The surface that this nanobody covered on its target, a DUF4168 domain-containing protein from Maricaulis, was built from helices. It mixed hydrophobic side chains with asparagines, glutamines and charged residues.

Target sequence: MTDAQAPEQFELTDQHVTAFIHAATGINAVVEDLGPQIEAAETEDTRQQLQMQAQAQMAEIVTDAGLTVVQYNSIANAAQSDEDIANRIRMTAEAMDTQQ

Starting nanobody sequence: EVQLVESGGGLVQPGGSLRLSCAASGFTLFFARMYWVRQAPGKGLEWVSEIIWFLSQKKYADSVEGRFTISRDNAKNTLYLQMNSLRPEDTAVYYCAKIGFTIYSIRLMLKSRGQGTLVTVSS

Here is the predicted structure of the unmutated complex.
């Protein structure tokens, strides 16, 4: 018998924050690679193709880091408006750098 | 609500300097990927510079490397672009922009920008 997951069991854990930082780092690399190309695209068709390519790469990075896309995007959105979440992410990222 | 307001543009002679400001509200610059783009008359948008949350590193387009400096002041929640040794080809409307970290942010890249500030470099 497998337990069904409930929506309220998703809480922002240290493991989620660590996975978020790994995923966000990889996502930043995709933006650095494809962002200038998207800005410079000569046609809307080329721009859309580059945007879809970037989004697909980002989704794969997120799932490889151990988060669902919904979880990842929720953390990213919350960090922009919730000072406590943003500070927690910053502090975790700093701790990860120290341990290396 | 997220707002970005550029200022500091104007008319300047070749070889001159200007400092552009981008006042941000509705979010903190610390957890944001911020960049500058410009649009010369009759041309498309060109990426100019960016500053990245995770790194102390700043990046610049080849055309402005060594002449422009991007910076931020977290206490004022303001992004800056210091432009030195200005050339006529730097004439453009300059926009600051924000890219969030969601996987959909890349599609909204140009929609998260301010109204722009005009820089004219002419003798």

All structures and binding effects described here were predicted by a model, and experiments might show something different. Residues are numbered sequentially along each chain, without an antibody numbering scheme. All three binding loops, CDR1 to CDR3, initially touched the target. Each trial mutated the working design, the best one so far, and was compared with it.

Trial 1 changed I to F at position 52 in CDR2, where isoleucine rested against target N28. Predicted affinity was lower, and the mutation was discarded. The complex could not be modelled reliably, so no particular contact could be blamed.

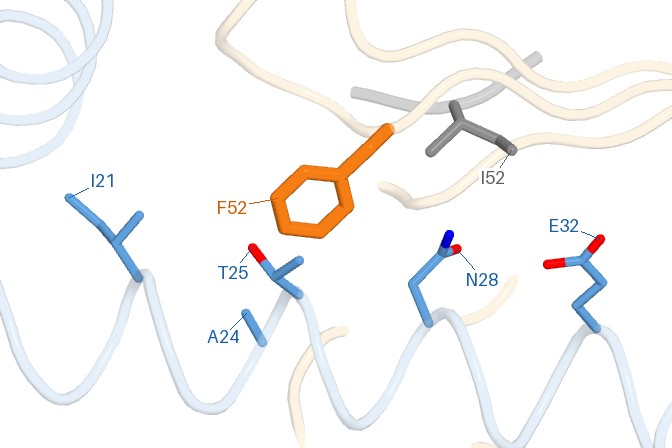
I to F at position 52, with the old side chain in gray, the new one in orange and target residues, including N28 and E32, in blue. Here and below, any dashes link polar atoms that lie close in one sampled model; the discussion ignores those that don't recur across predictions.

Trial 2 changed T to W at position 102, a CDR3 residue lying against target N73. The variant came out far behind in the prediction. Its placement on the target was uncertain, although a large indole ring may simply not have fitted where threonine had.

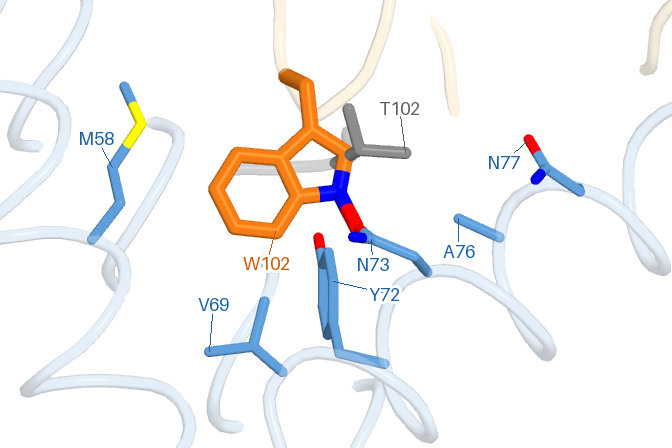
T to W at position 102, near target Y72, N73 and A76.

Trial 3 combined R to F at position 33 in CDR1 with I to F at position 52. The arginine had hydrogen-bonded to target N28 and touched V31, while the isoleucine also met N28. Predicted affinity was much lower, and no dependable structure emerged. Since this fared worse than trial 1, replacing the hydrogen-bonding arginine probably added to the damage.

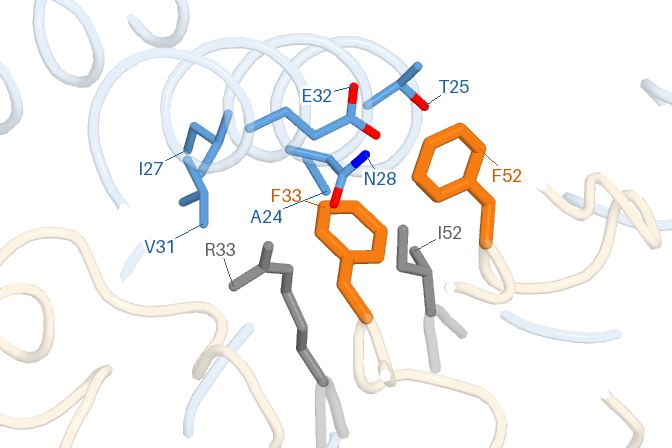
R to F at position 33 and I to F at position 52, with target N28, V31 and E32.

Trial 4 paired I to F at position 52, beside target N28, with F to L at position 101 in CDR3. Binder F101 had touched target A24 and made a backbone hydrogen bond to Y72. The pair came out far ahead in the prediction and entered the working design.

Binder F52 now reached target E32 as well as N28, and L101 kept the backbone bond while settling against target F20. In CDR1, F31 left target F20 and gained A86, and both T28 and F31 formed backbone hydrogen bonds to target Q80. Only the leucine distinguished this variant from trial 1, suggesting that its smaller side chain let the loops seat better.

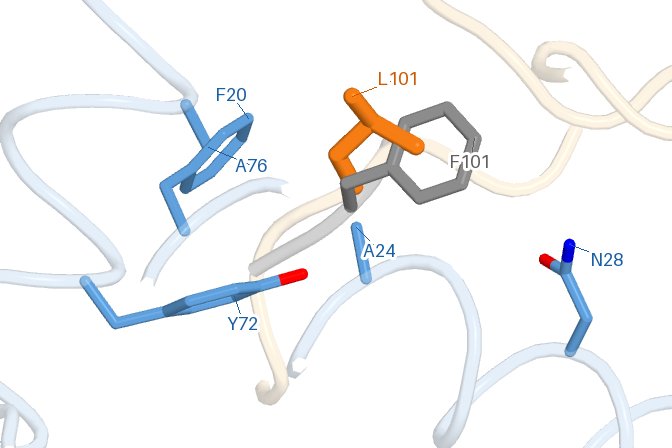
F to L at position 101, among target F20, A24 and Y72.

Trial 5 changed F to L at position 54 in CDR2, whose ring lay on target I21. Predicted affinity was lower. Leucine touched target I21, T25 and A93, but the backbone bond between binder F31 and target Q80 disappeared. Having more neighbours apparently did not mean a better overall fit.

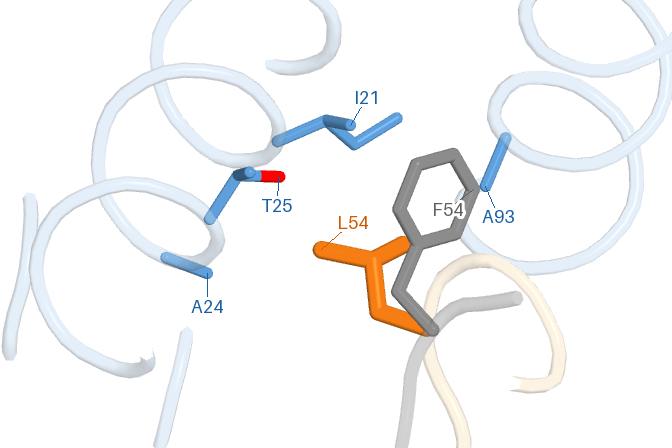
F to L at position 54, beside target I21, T25 and A93.

In trial 6, F to S at position 52 removed the ring that contacted target N28 and E32. This variant came out behind in the prediction. Serine only grazed N28. Binder W53 gained contacts with target A24, I27 and N28, but these seemingly did not offset the lost packing and the loss of binder F31's bond to target Q80.

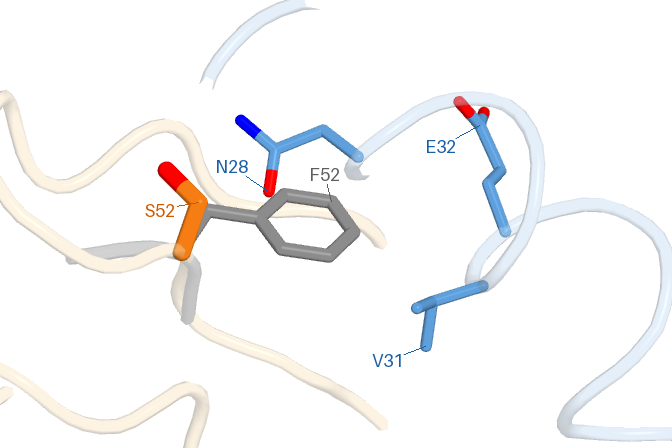
F to S at position 52, with target N28, V31 and E32.

Trial 7 changed E to L at position 50 in CDR2, where glutamate lightly touched target E32. Predicted affinity was higher, and the mutation was kept. Leucine only brushed target V31 and E32, while binder W53 gained target I21. With so little new packing at position 50, relief of repulsion between two negative charges was a plausible cause.

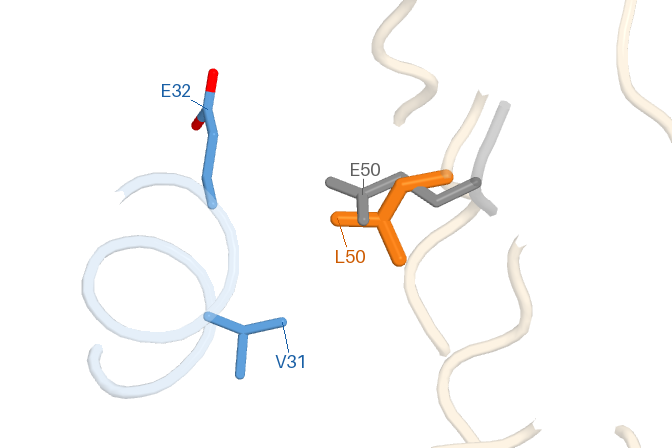
E to L at position 50, near target V31 and E32.

Trial 8 made the reversion L to F at position 101, where leucine contacted target F20 and bonded through the backbone to Y72. It came out behind in the prediction. Phenylalanine kept both interactions, so the contacts did not explain the difference, but the preference for leucine agreed with trial 4.

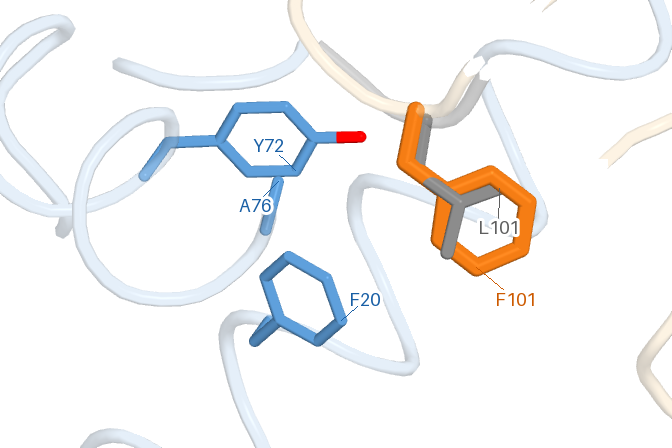
L to F at position 101, with target F20, Y72 and A76.

Trial 9 made two CDR3 mutations, I to P at position 106 and R to S at position 107. The isoleucine had nestled among target I38, A54 and M58, with a backbone hydrogen bond to Q51, while the arginine skimmed Q51 and Q55. Predicted affinity was lower. Neither new residue held a stable contact, and binder M109 lost target G35 and E39. The loop had probably rearranged, though the two mutations could not yet be separated.

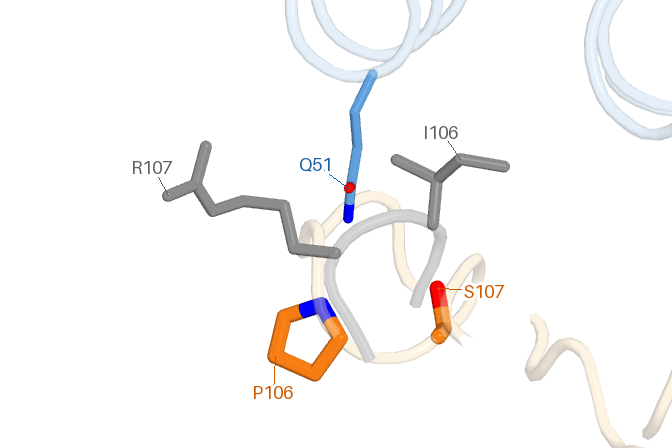
I to P at position 106 and R to S at position 107 near target Q51, with the old binder superimposed on the new pose.

Trial 10 changed Y to I at position 104, a CDR3 residue leaning on target N73. The prediction put the variant behind. Isoleucine made only a glancing contact with target Q55, and binder I106 lost its bond to target Q51. The tyrosine may have helped hold the loop in place.

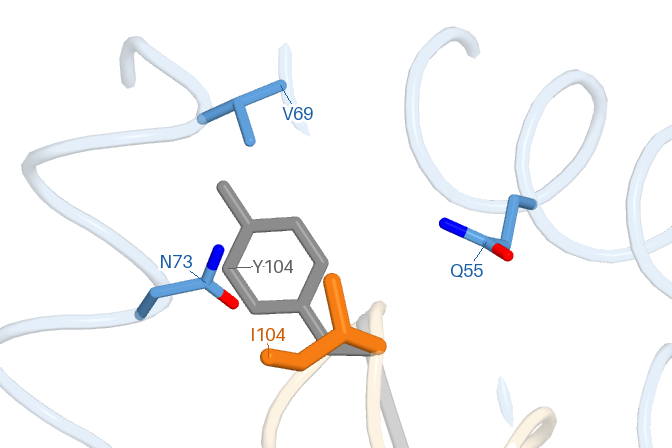
Y to I at position 104, near target Q55, V69 and N73.

Trial 11 combined W to G at position 53 with I to Q at position 106. The tryptophan had covered target I21, A24 and I89, and the isoleucine I38, A54 and M58. Predicted affinity was much lower. Glycine made no lasting contact, and glutamine scarcely reached target Q51. Stripping two hydrophobic patches of their partners was the likely cost, with each mutation's share unknown.

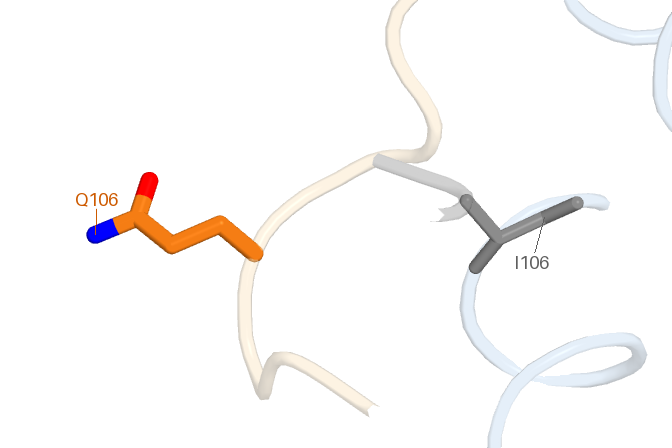
I to Q at position 106, with the old binder superimposed on the new pose and no target residue near enough to draw.

Trial 12 changed I to P at position 103 and R to W at position 107. Binder I103 had sat among target Q55, M58, A59, V69 and Y72, with a backbone hydrogen bond to N73, whereas R107 only skimmed target Q51 and Q55. The pair came out far behind in the prediction.

Tryptophan lay against both glutamines, but proline retained only M58 and Y72. Proline restricts the backbone and lacks an amide hydrogen, which could explain the lost bond, although neither mutation was tested alone.

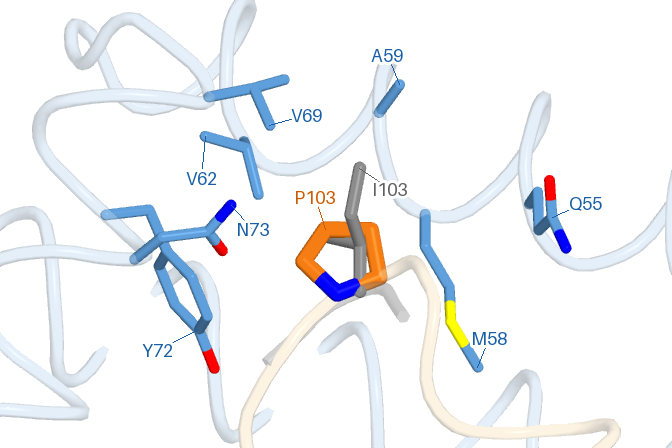
I to P at position 103, among target M58, V69, Y72 and N73.

Trial 13 changed only R to S at position 107, at the fringe of target Q51 and Q55. Predicted affinity was essentially unchanged, and the working design kept arginine. Serine hydrogen-bonded to Q55. Its tolerance here pointed to the proline at position 106 as the main liability in trial 9.

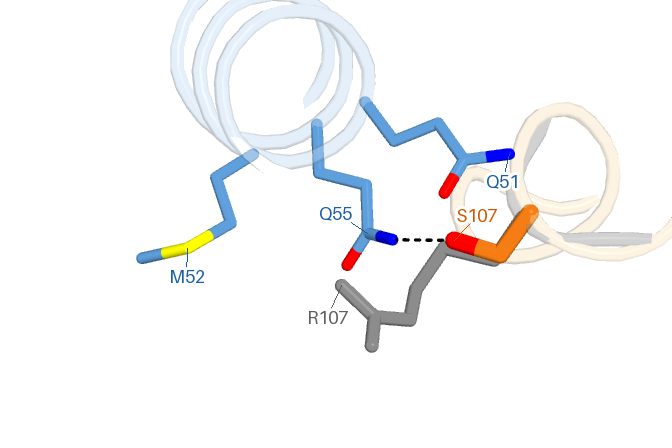
R to S at position 107, beside target Q51, M52 and Q55.

Trial 14 made the reversion F to I at position 52, where the ring rested on target N28. Predicted affinity was lower. Isoleucine still met N28, but salt bridges from binder K59 to target E32 and from binder R113 to target E39 were lost, suggesting an indirect effect on how the nanobody sat.

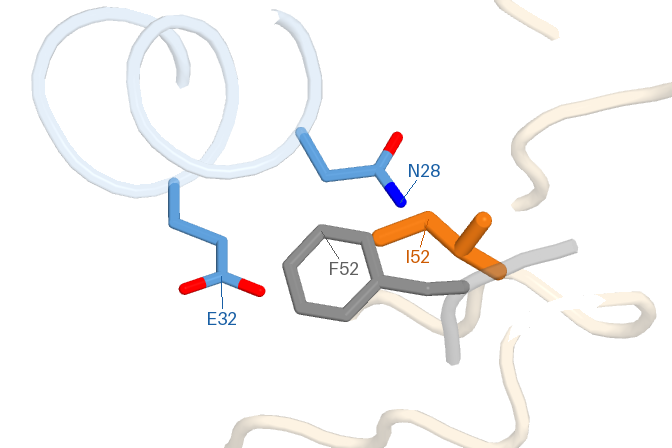
F to I at position 52, with target N28 and E32.

Trial 15 combined W to V at position 53, over target I21, A24 and I89, with I to V at position 103, in the pocket around target M58 and Y72. The variant came out about level in the prediction and was not adopted. Binder V103 preserved the isoleucine's contacts, and V53 made a backbone hydrogen bond to target N28. Binder F54 gained target F20 and A24, perhaps compensating for the missing tryptophan.

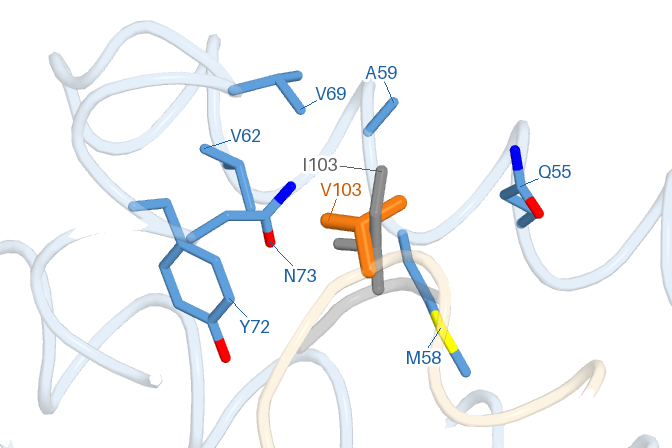
I to V at position 103, among target M58, A59, V69 and Y72.

Trial 16 changed Y to T at position 35 in CDR1, where tyrosine lay against target E39 and hydrogen-bonded to it. Predicted affinity was lower. Threonine, presumably too short to span the gap, had no persistent target contact, and binder R113 also lost its salt bridge to E39.

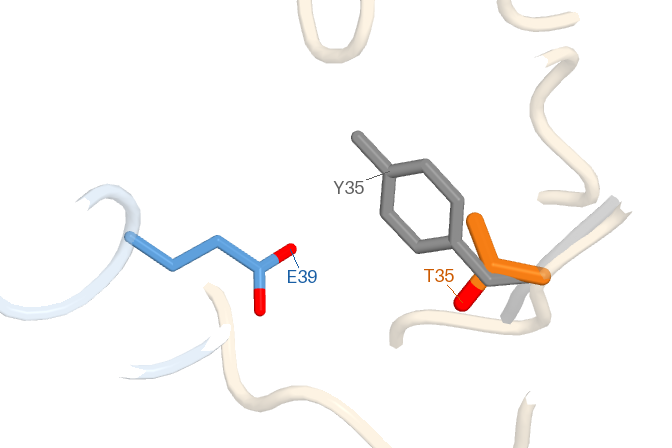
Y to T at position 35, opposite target E39.

Trial 17 changed T to Q at position 28, a CDR1 residue with a backbone hydrogen bond to target Q80. The prediction showed little difference, so threonine stayed. Glutamine kept that bond and added one to target R90, but exposed hydrogen bonds often contribute little because water competes for them.

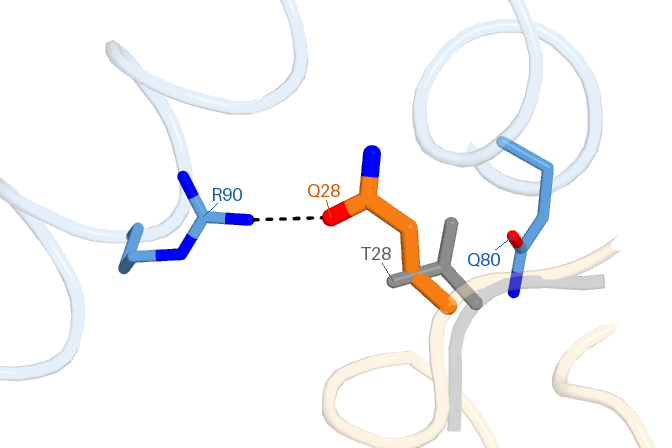
T to Q at position 28, with target Q80 and R90.

Trial 18 changed F to G at position 52, removing the side chain that lay on target N28. Predicted affinity was higher, and the mutation was kept. Glycine itself hardly touched N28, but binder W53 formed a backbone hydrogen bond to it. Binder L50 settled against target E32, and binder F54 left target I21 and gained E94, while the salt bridge from binder K59 was lost.

Serine and isoleucine had both trailed phenylalanine, so smaller size alone was an unlikely explanation. Glycine's unusual backbone freedom may have let CDR2 adopt a different fit.

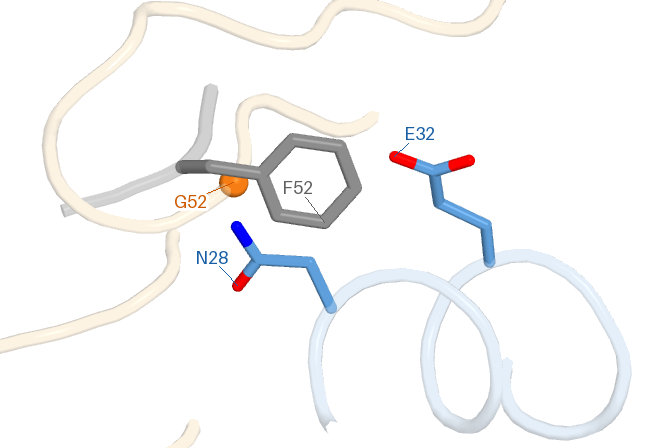
F to G at position 52, near target N28 and E32.

The best design overall thus carried E to L at position 50, I to G at position 52 and F to L at position 101. Its predicted affinity was much higher than that of the starting nanobody, and its interface was modelled with confidence.

Final sequence: EVQLVESGGGLVQPGGSLRLSCAASGFTLFFARMYWVRQAPGKGLEWVSLIGWFLSQKKYADSVEGRFTISRDNAKNTLYLQMNSLRPEDTAVYYCAKIGLTIYSIRLMLKSRGQGTLVTVSS

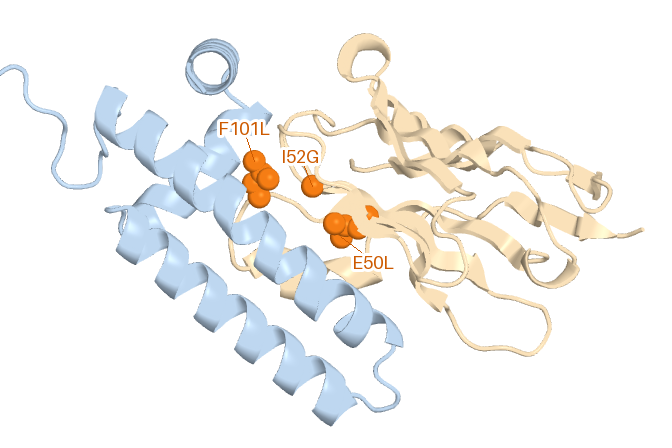
The whole final complex, with the target in pale blue, the binder in pale orange and the side chains that differ from the start as orange spheres.

Against this target, the predictions favored a hydrophobic CDR3 secured by backbone hydrogen bonds. Leucine suited position 101, against target F20, better than phenylalanine did. Position 103 filled the pocket around target M58 and Y72 with isoleucine or, in one paired trial, valine, and binder I106 covered target I38, A54 and M58. Binder T102 and Y104 flanked target N73, while position 107 accepted either arginine or serine.

In CDR1, the predictions favored long hydrogen-bonding side chains, with R33 reaching target N28 and Y35 reaching target E39. In CDR2, they favored uncharged leucine at position 50 beside target E32, glycine at 52 and phenylalanine at 54, although the preference at 52 depended on the rest of the design. They argued against a negative charge facing target E32, a bulky residue at 102 and a short one at 35. With less certainty, since the mutations came in pairs, they also argued against proline at 103 or 106 and against removing the hydrophobic side chains at 53 and 106 together.